User: The target is a flavodoxin-like fold domain-containing protein from Bacillales.

Target sequence: MNMAKVLYITAHPHDETVSYSMATAKAFIESYKEANPSDEVVHIDLYKENIPHIDADVFAGWGKLQSGAGFDTLSAEEQAKVARLNELSDQFVSADKYVFVSPLWNFSFPPVLKAYIDSVAVAGKTFKYTEQGPVGLLTDKKKLSHPSTWRILL

Starting minibinder: DEEDEIEKEMKEFAKELAEAFNSDSPAYFPFAVKDDDRQFNFAFIYAFPSKPNASDIIDIAKDMEQKAIEVMRSFQ

Here is the predicted structure of the unmutated complex.
């Protein structure tokens, strides 16, 4: 029997004892685990993980690698950030199922989630550019299933 | 009382998400939850039972922002 690997990715600085949204997510993931005891669930808490921003060190490291430089020629900070970004994207590609849990702040999501999305949206691993724009590489796209309305927990 | 009803609805919603996550179809559930001072905290849970691509994730973020606006309108 194939065991699925699930990434449970949370972008909230508080846990379920403080945040109702985290309590809802915990109830969800625990119910999933009870129904699927052979699956591996890996919690990626974005507020506890090192999630590098794409910054000048990252651009410099990538630029050197693209020009043919060996990884060992990058500065210590370039090496650390580039390696960590590779770990995050490799972890993302290795899994079968994904859950994103996030609050909405100012009608958007927290910046750390964008940093994570940047780390996993890697050309050549998850999408490629075409003359018509980016194209996904991981699997056939499926339409997202939406509830008819937002669920309001009153 | 209100807290008992919120916990009941939260658990029911969590079960719906878990059932949807066992299907082969991607699903997301944006939601609002009442907090202690009558203000609502908006959040989402997005479940992908298969690998998403980067454009799917970006489209979800755009849809999430639009849905938040729609929810705010429905409370006015």
């Amino acid at each position: 029997m194939n065991m699925a690997k699930v990434l449970y990715i949370t972008a909230h600085p508080h846990d379920e004892t403080v945040s109702y949204s985290m309590a809802t997510a915990k109830a969800f993931i625990e119910s999933y685990k009870e129904a699927n005891p052979s699956d591996e669930v890996v919690h990626i808490d974005l507020y506890k993980e090192n999630i590098p921003h794409i910054d000048a060190d990252v651009f410099a490291g990538w630029g050197k690698l693209q020009s043919g430089a060996g990884f060992d020629t990058l500065s210590a900070e370039e090496q650390a950030k580039v390696a960590r970004l590779n770990e995050l994207s490799d972890q993302f590609v290795s899994a079968d199922k994904y859950v994103f849990v996030s609050p909405l702040w100012n009608f958007s999501f927290p910046p750390v989630l964008k940093a994570y999305i940047d780390s996993v949206a890697v050309a050549g691993k998850t999408f490629k550019y075409t003359e018509q724009g980016p194209v996904g590489l991981l699997t056939d796209k499926k339409k997202l299933s939406h509830p008819s309305t937002w669920r309001i927990l009153l | 009382d209100e807290e008992d009803e919120i916990e009941k609805e939260m658990k029911e919603f969590a079960k719906e998400l878990a059932e949807a996550f066992n299907s082969d179809s991607p699903a997301y559930f944006p939601f609002a939850v009442k907090d202690d001072d009558r203000q609502f905290n908006f959040a989402f849970i997005y479940a992908f039972p298969s690998k998403p691509n980067a454009s799917d994730i970006i489209d979800i973020a755009k849809d999430m922002e639009q849905k938040a606006i729609e929810v705010m309108r429905s409370f006015q």

All structures here are computed rather than measured, as is every verdict on whether binding rises, falls or holds.

How would E12Q, A32D, F44M and F75I change the interaction? Binder E12 has no steady contact, A32 pairs backbones with target R151 and L153, F44 lies against target S102 and L104, and F75 against target I152.

Reply: They are predicted to weaken it, so the starting design remains the reference. D32 and M44 keep their backbone bonds and touch target W150, but I75 loses I152. The shorter side chain may fall short, though any of the four could contribute.

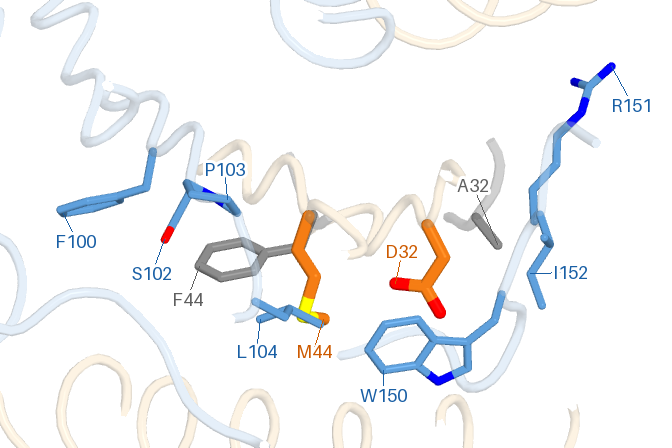
F44M and A32D near target S102, L104, W150 and I152, with old side chains gray, new ones orange and target residues blue. Dashes in these pictures mark polar contacts in a single prediction; the discussion ignores those that don't recur across predictions.

User: Is the I6M, P30N, D35E, Y46Q design predicted to be a stronger binder than the reference? I6 touches target Y20 and L154, P30 meets target W150 and R151, D35 grazes target Y20, and Y46 is backbone-bonded to target F100.

Reply: Yes, it is predicted to be stronger, and becomes the reference. E35 hydrogen-bonds to target H12, S19 and S21 and to the Y20 and S21 backbone. Its extra methylene plausibly brings the carboxylate within reach of these donors, although its effect is not isolated. M6 keeps target Y20, N30 keeps W150, and Q46 keeps the backbone bond.

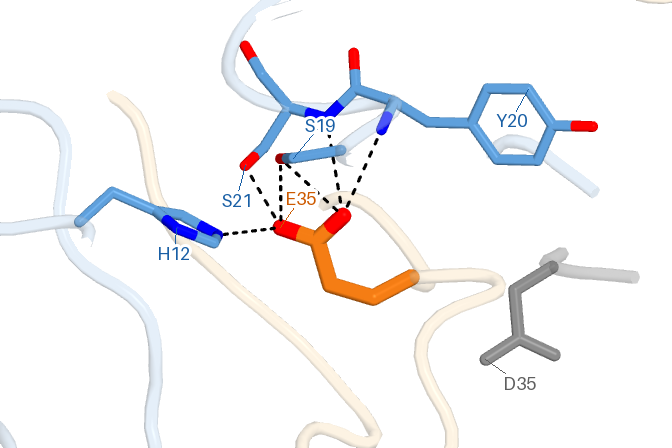
D35E beside target H12, S19, Y20 and S21, with the old binder laid onto the new pose.

User: Suppose N22V, D37T, F40T and M64V are introduced. What happens to binding? N22 touches target Y32 and hydrogen-bonds to N36, D37 has no stable partner, F40 grazes target L104, and M64 contacts target L104 and W150.

Reply: It is expected to weaken, so the reference stays. V22 cannot make the side-chain bond to target N36, and V64 no longer reaches L104. These losses may outweigh a new hydrogen bond from T40 to target W105.

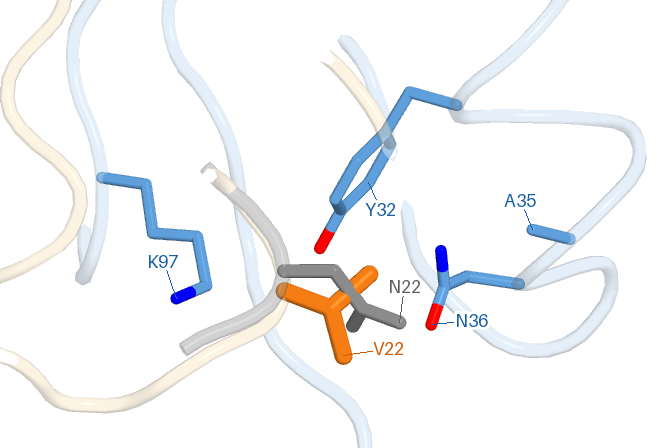
N22V near target Y32 and N36.

User: How would F21D, F44Y, P49Y and D56W affect the interaction? F21 nestles among target V6, F28, Y32, K97, Y98 and V99. F44 meets target S102 and L104, P49 bonds through its backbone to target K97, and D56 brushes target L144.

Reply: They would weaken it greatly in the prediction, which yields no reliable bound structure. Putting a charge into the hydrophobic pocket around binder position 21 is a likely cause, but the other replacements cannot be cleared.

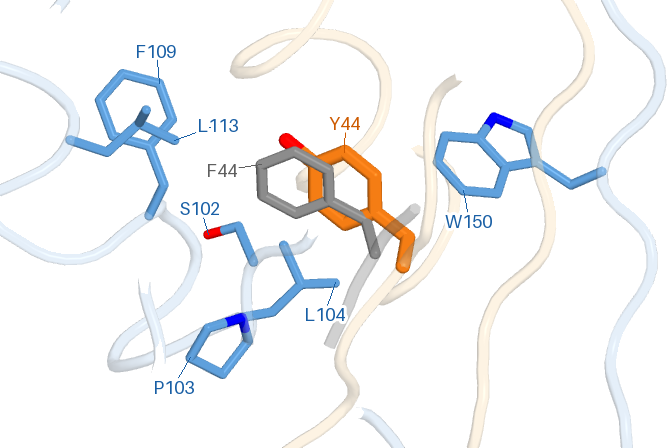
F44Y near target S102, L104 and W150.

User: Is the V33Y, F40H, A43F, K51F design predicted to bind more strongly than the reference? V33 rests on target Y20, S21 and L153, while F40 and A43 touch only lightly around target L104. K51 bonds to the backbone of target V93, A95 and D96.

Reply: No, it is modelled as far weaker. F43 gains target V101, but Y33 keeps only a faint contact with L153, and F51 loses those hydrogen bonds. Tyrosine may be too bulky at 33, and a phenyl ring cannot replace lysine as a donor.

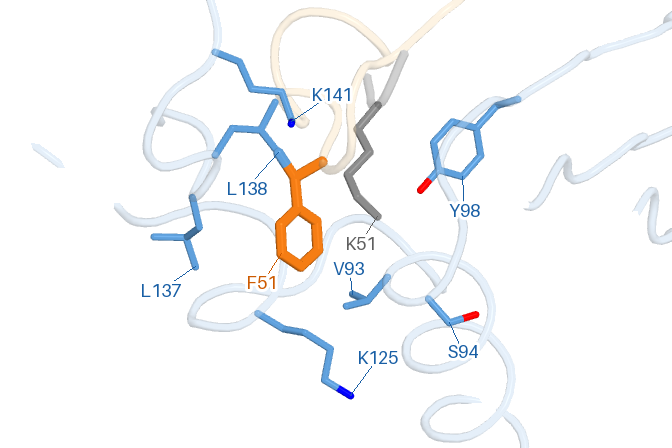
K51F near target V93, Y98 and L138.

User: Suppose the first helix takes A14W and L17E. What follows? A14 sits against target A27 and F28, and L17 against the same F28.

Reply: Predicted binding falls sharply, and no dependable pose emerges. Tryptophan may crowd a close helix contact, while glutamate would bring charge against an aromatic ring. Either could be responsible.

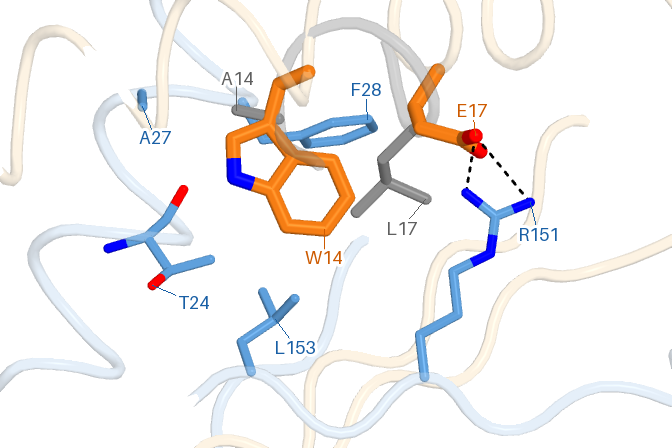
A14W and L17E near target T24, A27 and F28.

User: How would F29W and F40I change the interaction? F29 has no lasting target contact, and F40 only skims target L104.

Reply: They are predicted to weaken it greatly. W29 brushes target H146 and P147, I40 still skims L104, and binder I45 loses target V101. These small shifts do not explain so large a drop.

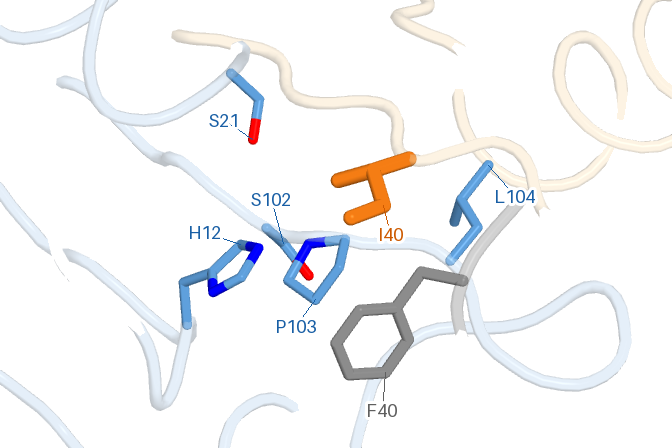
F40I near target P103 and L104, with the old binder laid onto the new pose.

User: Is F21L, K34P, D36P, F40N expected to be stronger than the reference? F21 fills its hydrophobic pocket, K34 touches target L154, D36 has no steady partner, and F40 lightly meets target L104.

Reply: No, it is computed to be equivalent, and the reference is kept. L21 retains target F28, Y32, K97 and V99, suggesting that a smaller nonpolar residue can serve. P34 touches target L153 and P36 touches Y20, which might offset some loss. N40 makes no stable contact.

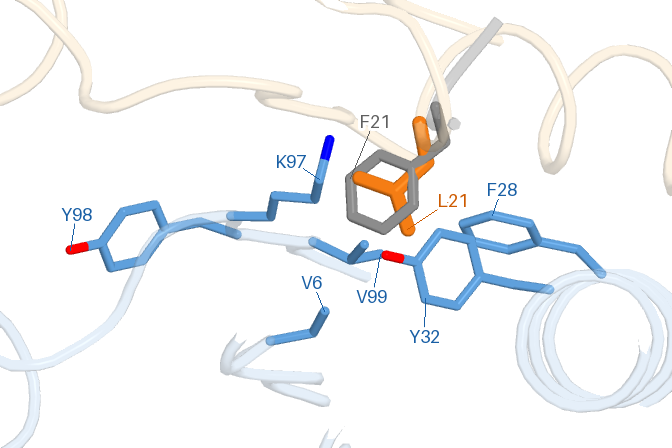
F21L among target V6, F28, Y32 and V99.

User: Suppose F31V and A61L are introduced. What happens? In the reference, F31 lies against target T149 and A61 against target F109.

Reply: Binding is predicted to improve, making this the new reference. L61 reaches target F100 and I117, probably filling hydrophobic space that alanine leaves empty. V31 only grazes target R151, but neighboring binder N30 gains a backbone bond to target T149, so either replacement could be helping.

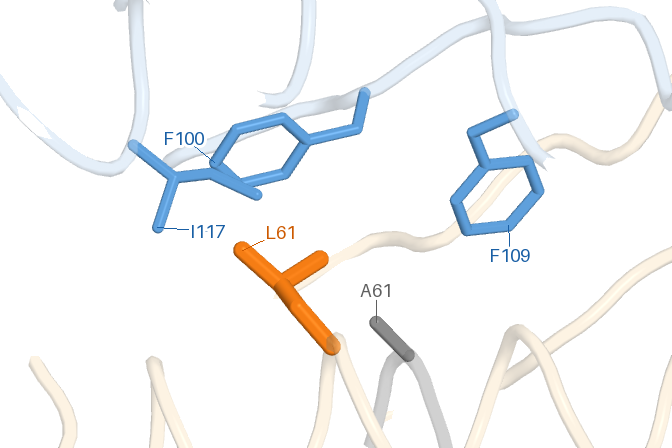
A61L near target F100, F109 and I117.

User: How would F42Y and S55E alter the interaction? F42 pairs backbones with target L104, and S55 touches target V135.

Reply: The prediction shows little change, so neither is kept. Y42 preserves the backbone bond, which needs no particular side chain. E55 trades target V135 for glancing contacts with G136 and K143, apparently at little cost.

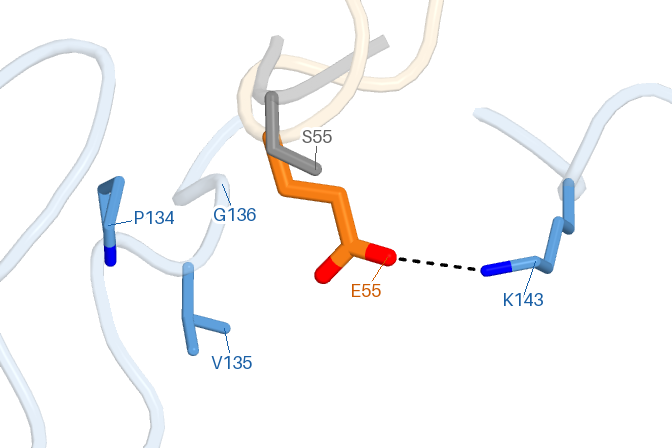
S55E near target V135, G136 and K143.

User: Is the I45L, R73Q design modelled as stronger than the reference? I45, on the binder's second strand, contacts target A25, F28 and V101. R73 has no regular partner.

Reply: No, it is predicted to be much weaker. L45 keeps target F28 and gains V99, but loses A25 and V101. With Q73 still off the target, isoleucine's shape is the likelier issue: its branch near the backbone suits strands and may fit this spot better.

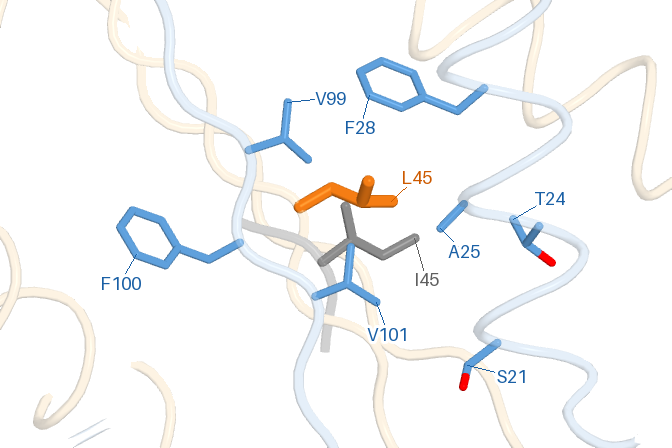
I45L near target A25, F28, V99 and V101.

User: Suppose the binder carries K15L, F21Y, F42Y and F75L. What becomes of binding? K15 grazes target S31, F21 occupies its pocket, F42 backbone-bonds to target L104, and F75 rests on target I152.

Reply: It is expected to weaken severely. Y21 hydrogen-bonds to the target Y98 backbone but loses V6, and L75 loses target I152. Since F42Y appears tolerated earlier and L15 still just grazes the target, suspicion falls on a hydroxyl in the nonpolar pocket and the missing ring at 75.

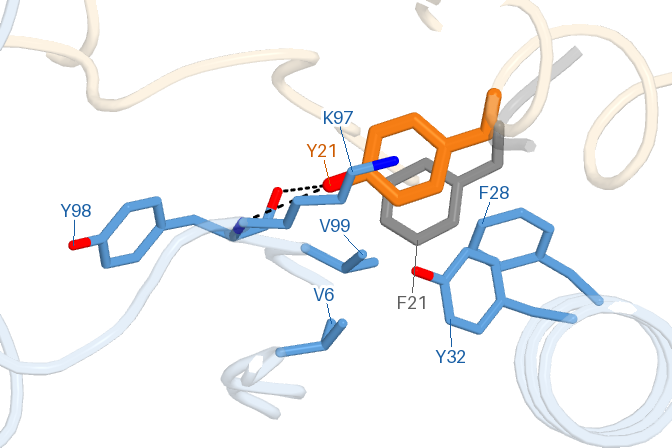
F21Y among target V6, F28, Y98 and V99.

User: How would L17N and A27S change the interaction? L17 leans on target F28, and binder A27 brushes target H146.

Reply: They would greatly weaken it, by prediction. N17 still meets target F28 and S27 grazes T149, but binder F21 loses target V6 and Y98. A polar amide at 17 may unsettle this hydrophobic cluster.

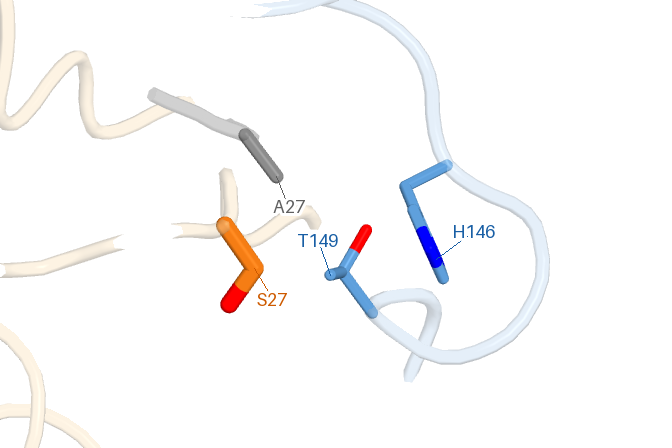
A27S near target H146 and T149.

User: Is L17F with K67R predicted to be stronger than the reference? L17 contacts target F28, and K67 lies along target W150.

Reply: No, far weaker in the model. Both new residues keep those partners, yet binder I45 loses target F28, I58 loses A121 and F75 loses I152. The larger ring at 17 may disturb the packing, though R67 could share responsibility.

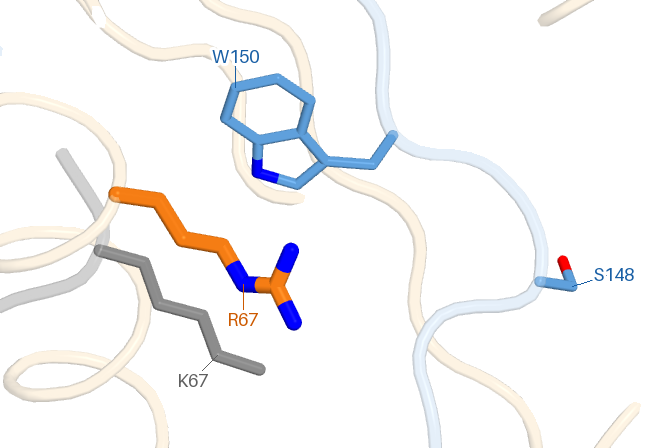
K67R beside target S148 and W150.

User: Suppose A27L and V33A are introduced. What happens to binding? Binder A27 lightly touches target H146, and V33 contacts target Y20, S21 and L153.

Reply: It is predicted to drop steeply. A33 has only a backbone bond to target L153, without valine's packing. Backbone pairing with target T149 also moves from binder N30 to L27 and F29. Together with the V33Y design, this hints that position 33 needs a medium-sized side chain.

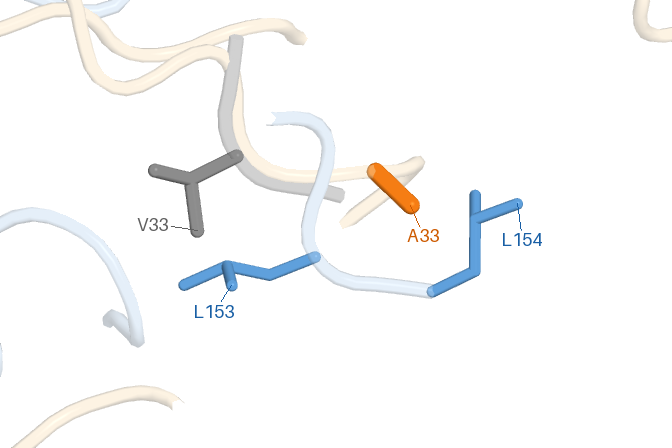
V33A near target L153 and L154, with the old binder laid onto the new pose.

User: How would M10W, S23Q, P49L and E65W change the interaction? M10 contacts target Y20, A23, T24 and L153. Binder S23 and P49 bond through their backbones to target K97, and E65 hydrogen-bonds to target S108 and F109.

Reply: They are predicted to weaken it substantially. W10 loses target T24 and L153, and both bonds to K97 disappear. W65 spreads over target L104, F107, S108 and F109 without hydrogen bonds. Added bulk seemingly fails to compensate for lost fit and polar contacts.

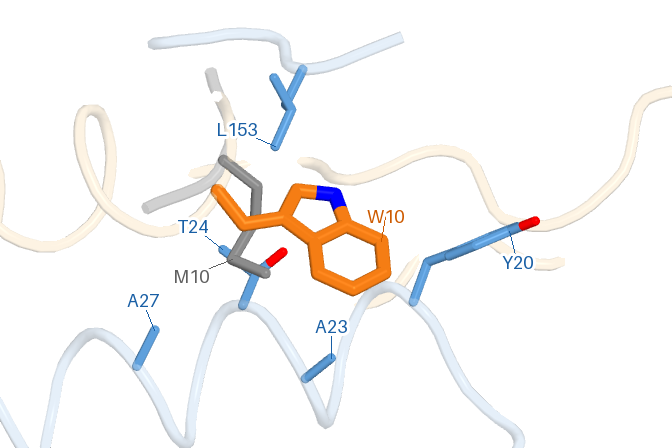
M10W near target Y20, A23, T24 and L153.

User: Which design is best overall, and what does this target want?

Reply: The best carries I6M, P30N, F31V, D35E, Y46Q and A61L. It is predicted to bind far better than the start, with a confidently modelled interface.

Final sequence: DEEDEMEKEMKEFAKELAEAFNSDSPAYFNVAVKEDDRQFNFAFIQAFPSKPNASDIIDILKDMEQKAIEVMRSFQ

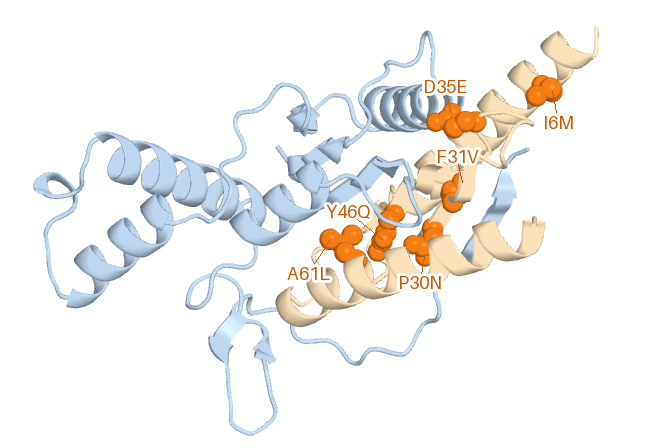
The final complex, with the target pale blue, the binder pale orange and side chains that differ from the start as orange spheres.

The predictions favor two binder strands paired with the target's backbone: positions 30 to 34 along target T149 to L153, and 42 to 48 along target L104 to Y98. Around them, they favor closely fitted nonpolar side chains. Binder A14, L17, F21 and I45 surround target F28, with leucine apparently tolerated at 21. Binder M10 and V33 cover target Y20 and L153, L61 meets target F100 and I117, and F75 meets target I152.

The favored polar anchors are binder E35 at target H12, S19 and S21, K51 at the backbone around target A95, and E65 at target S108.

Designs fare worse in the predictions when they put polar groups at binder 17 or 21, add bulk at 10, 14 or 17, resize 33, change the branching at 45, shrink 75, or swap polar anchors for aromatic rings. Because every design combines replacements, each of these preferences remains an inference.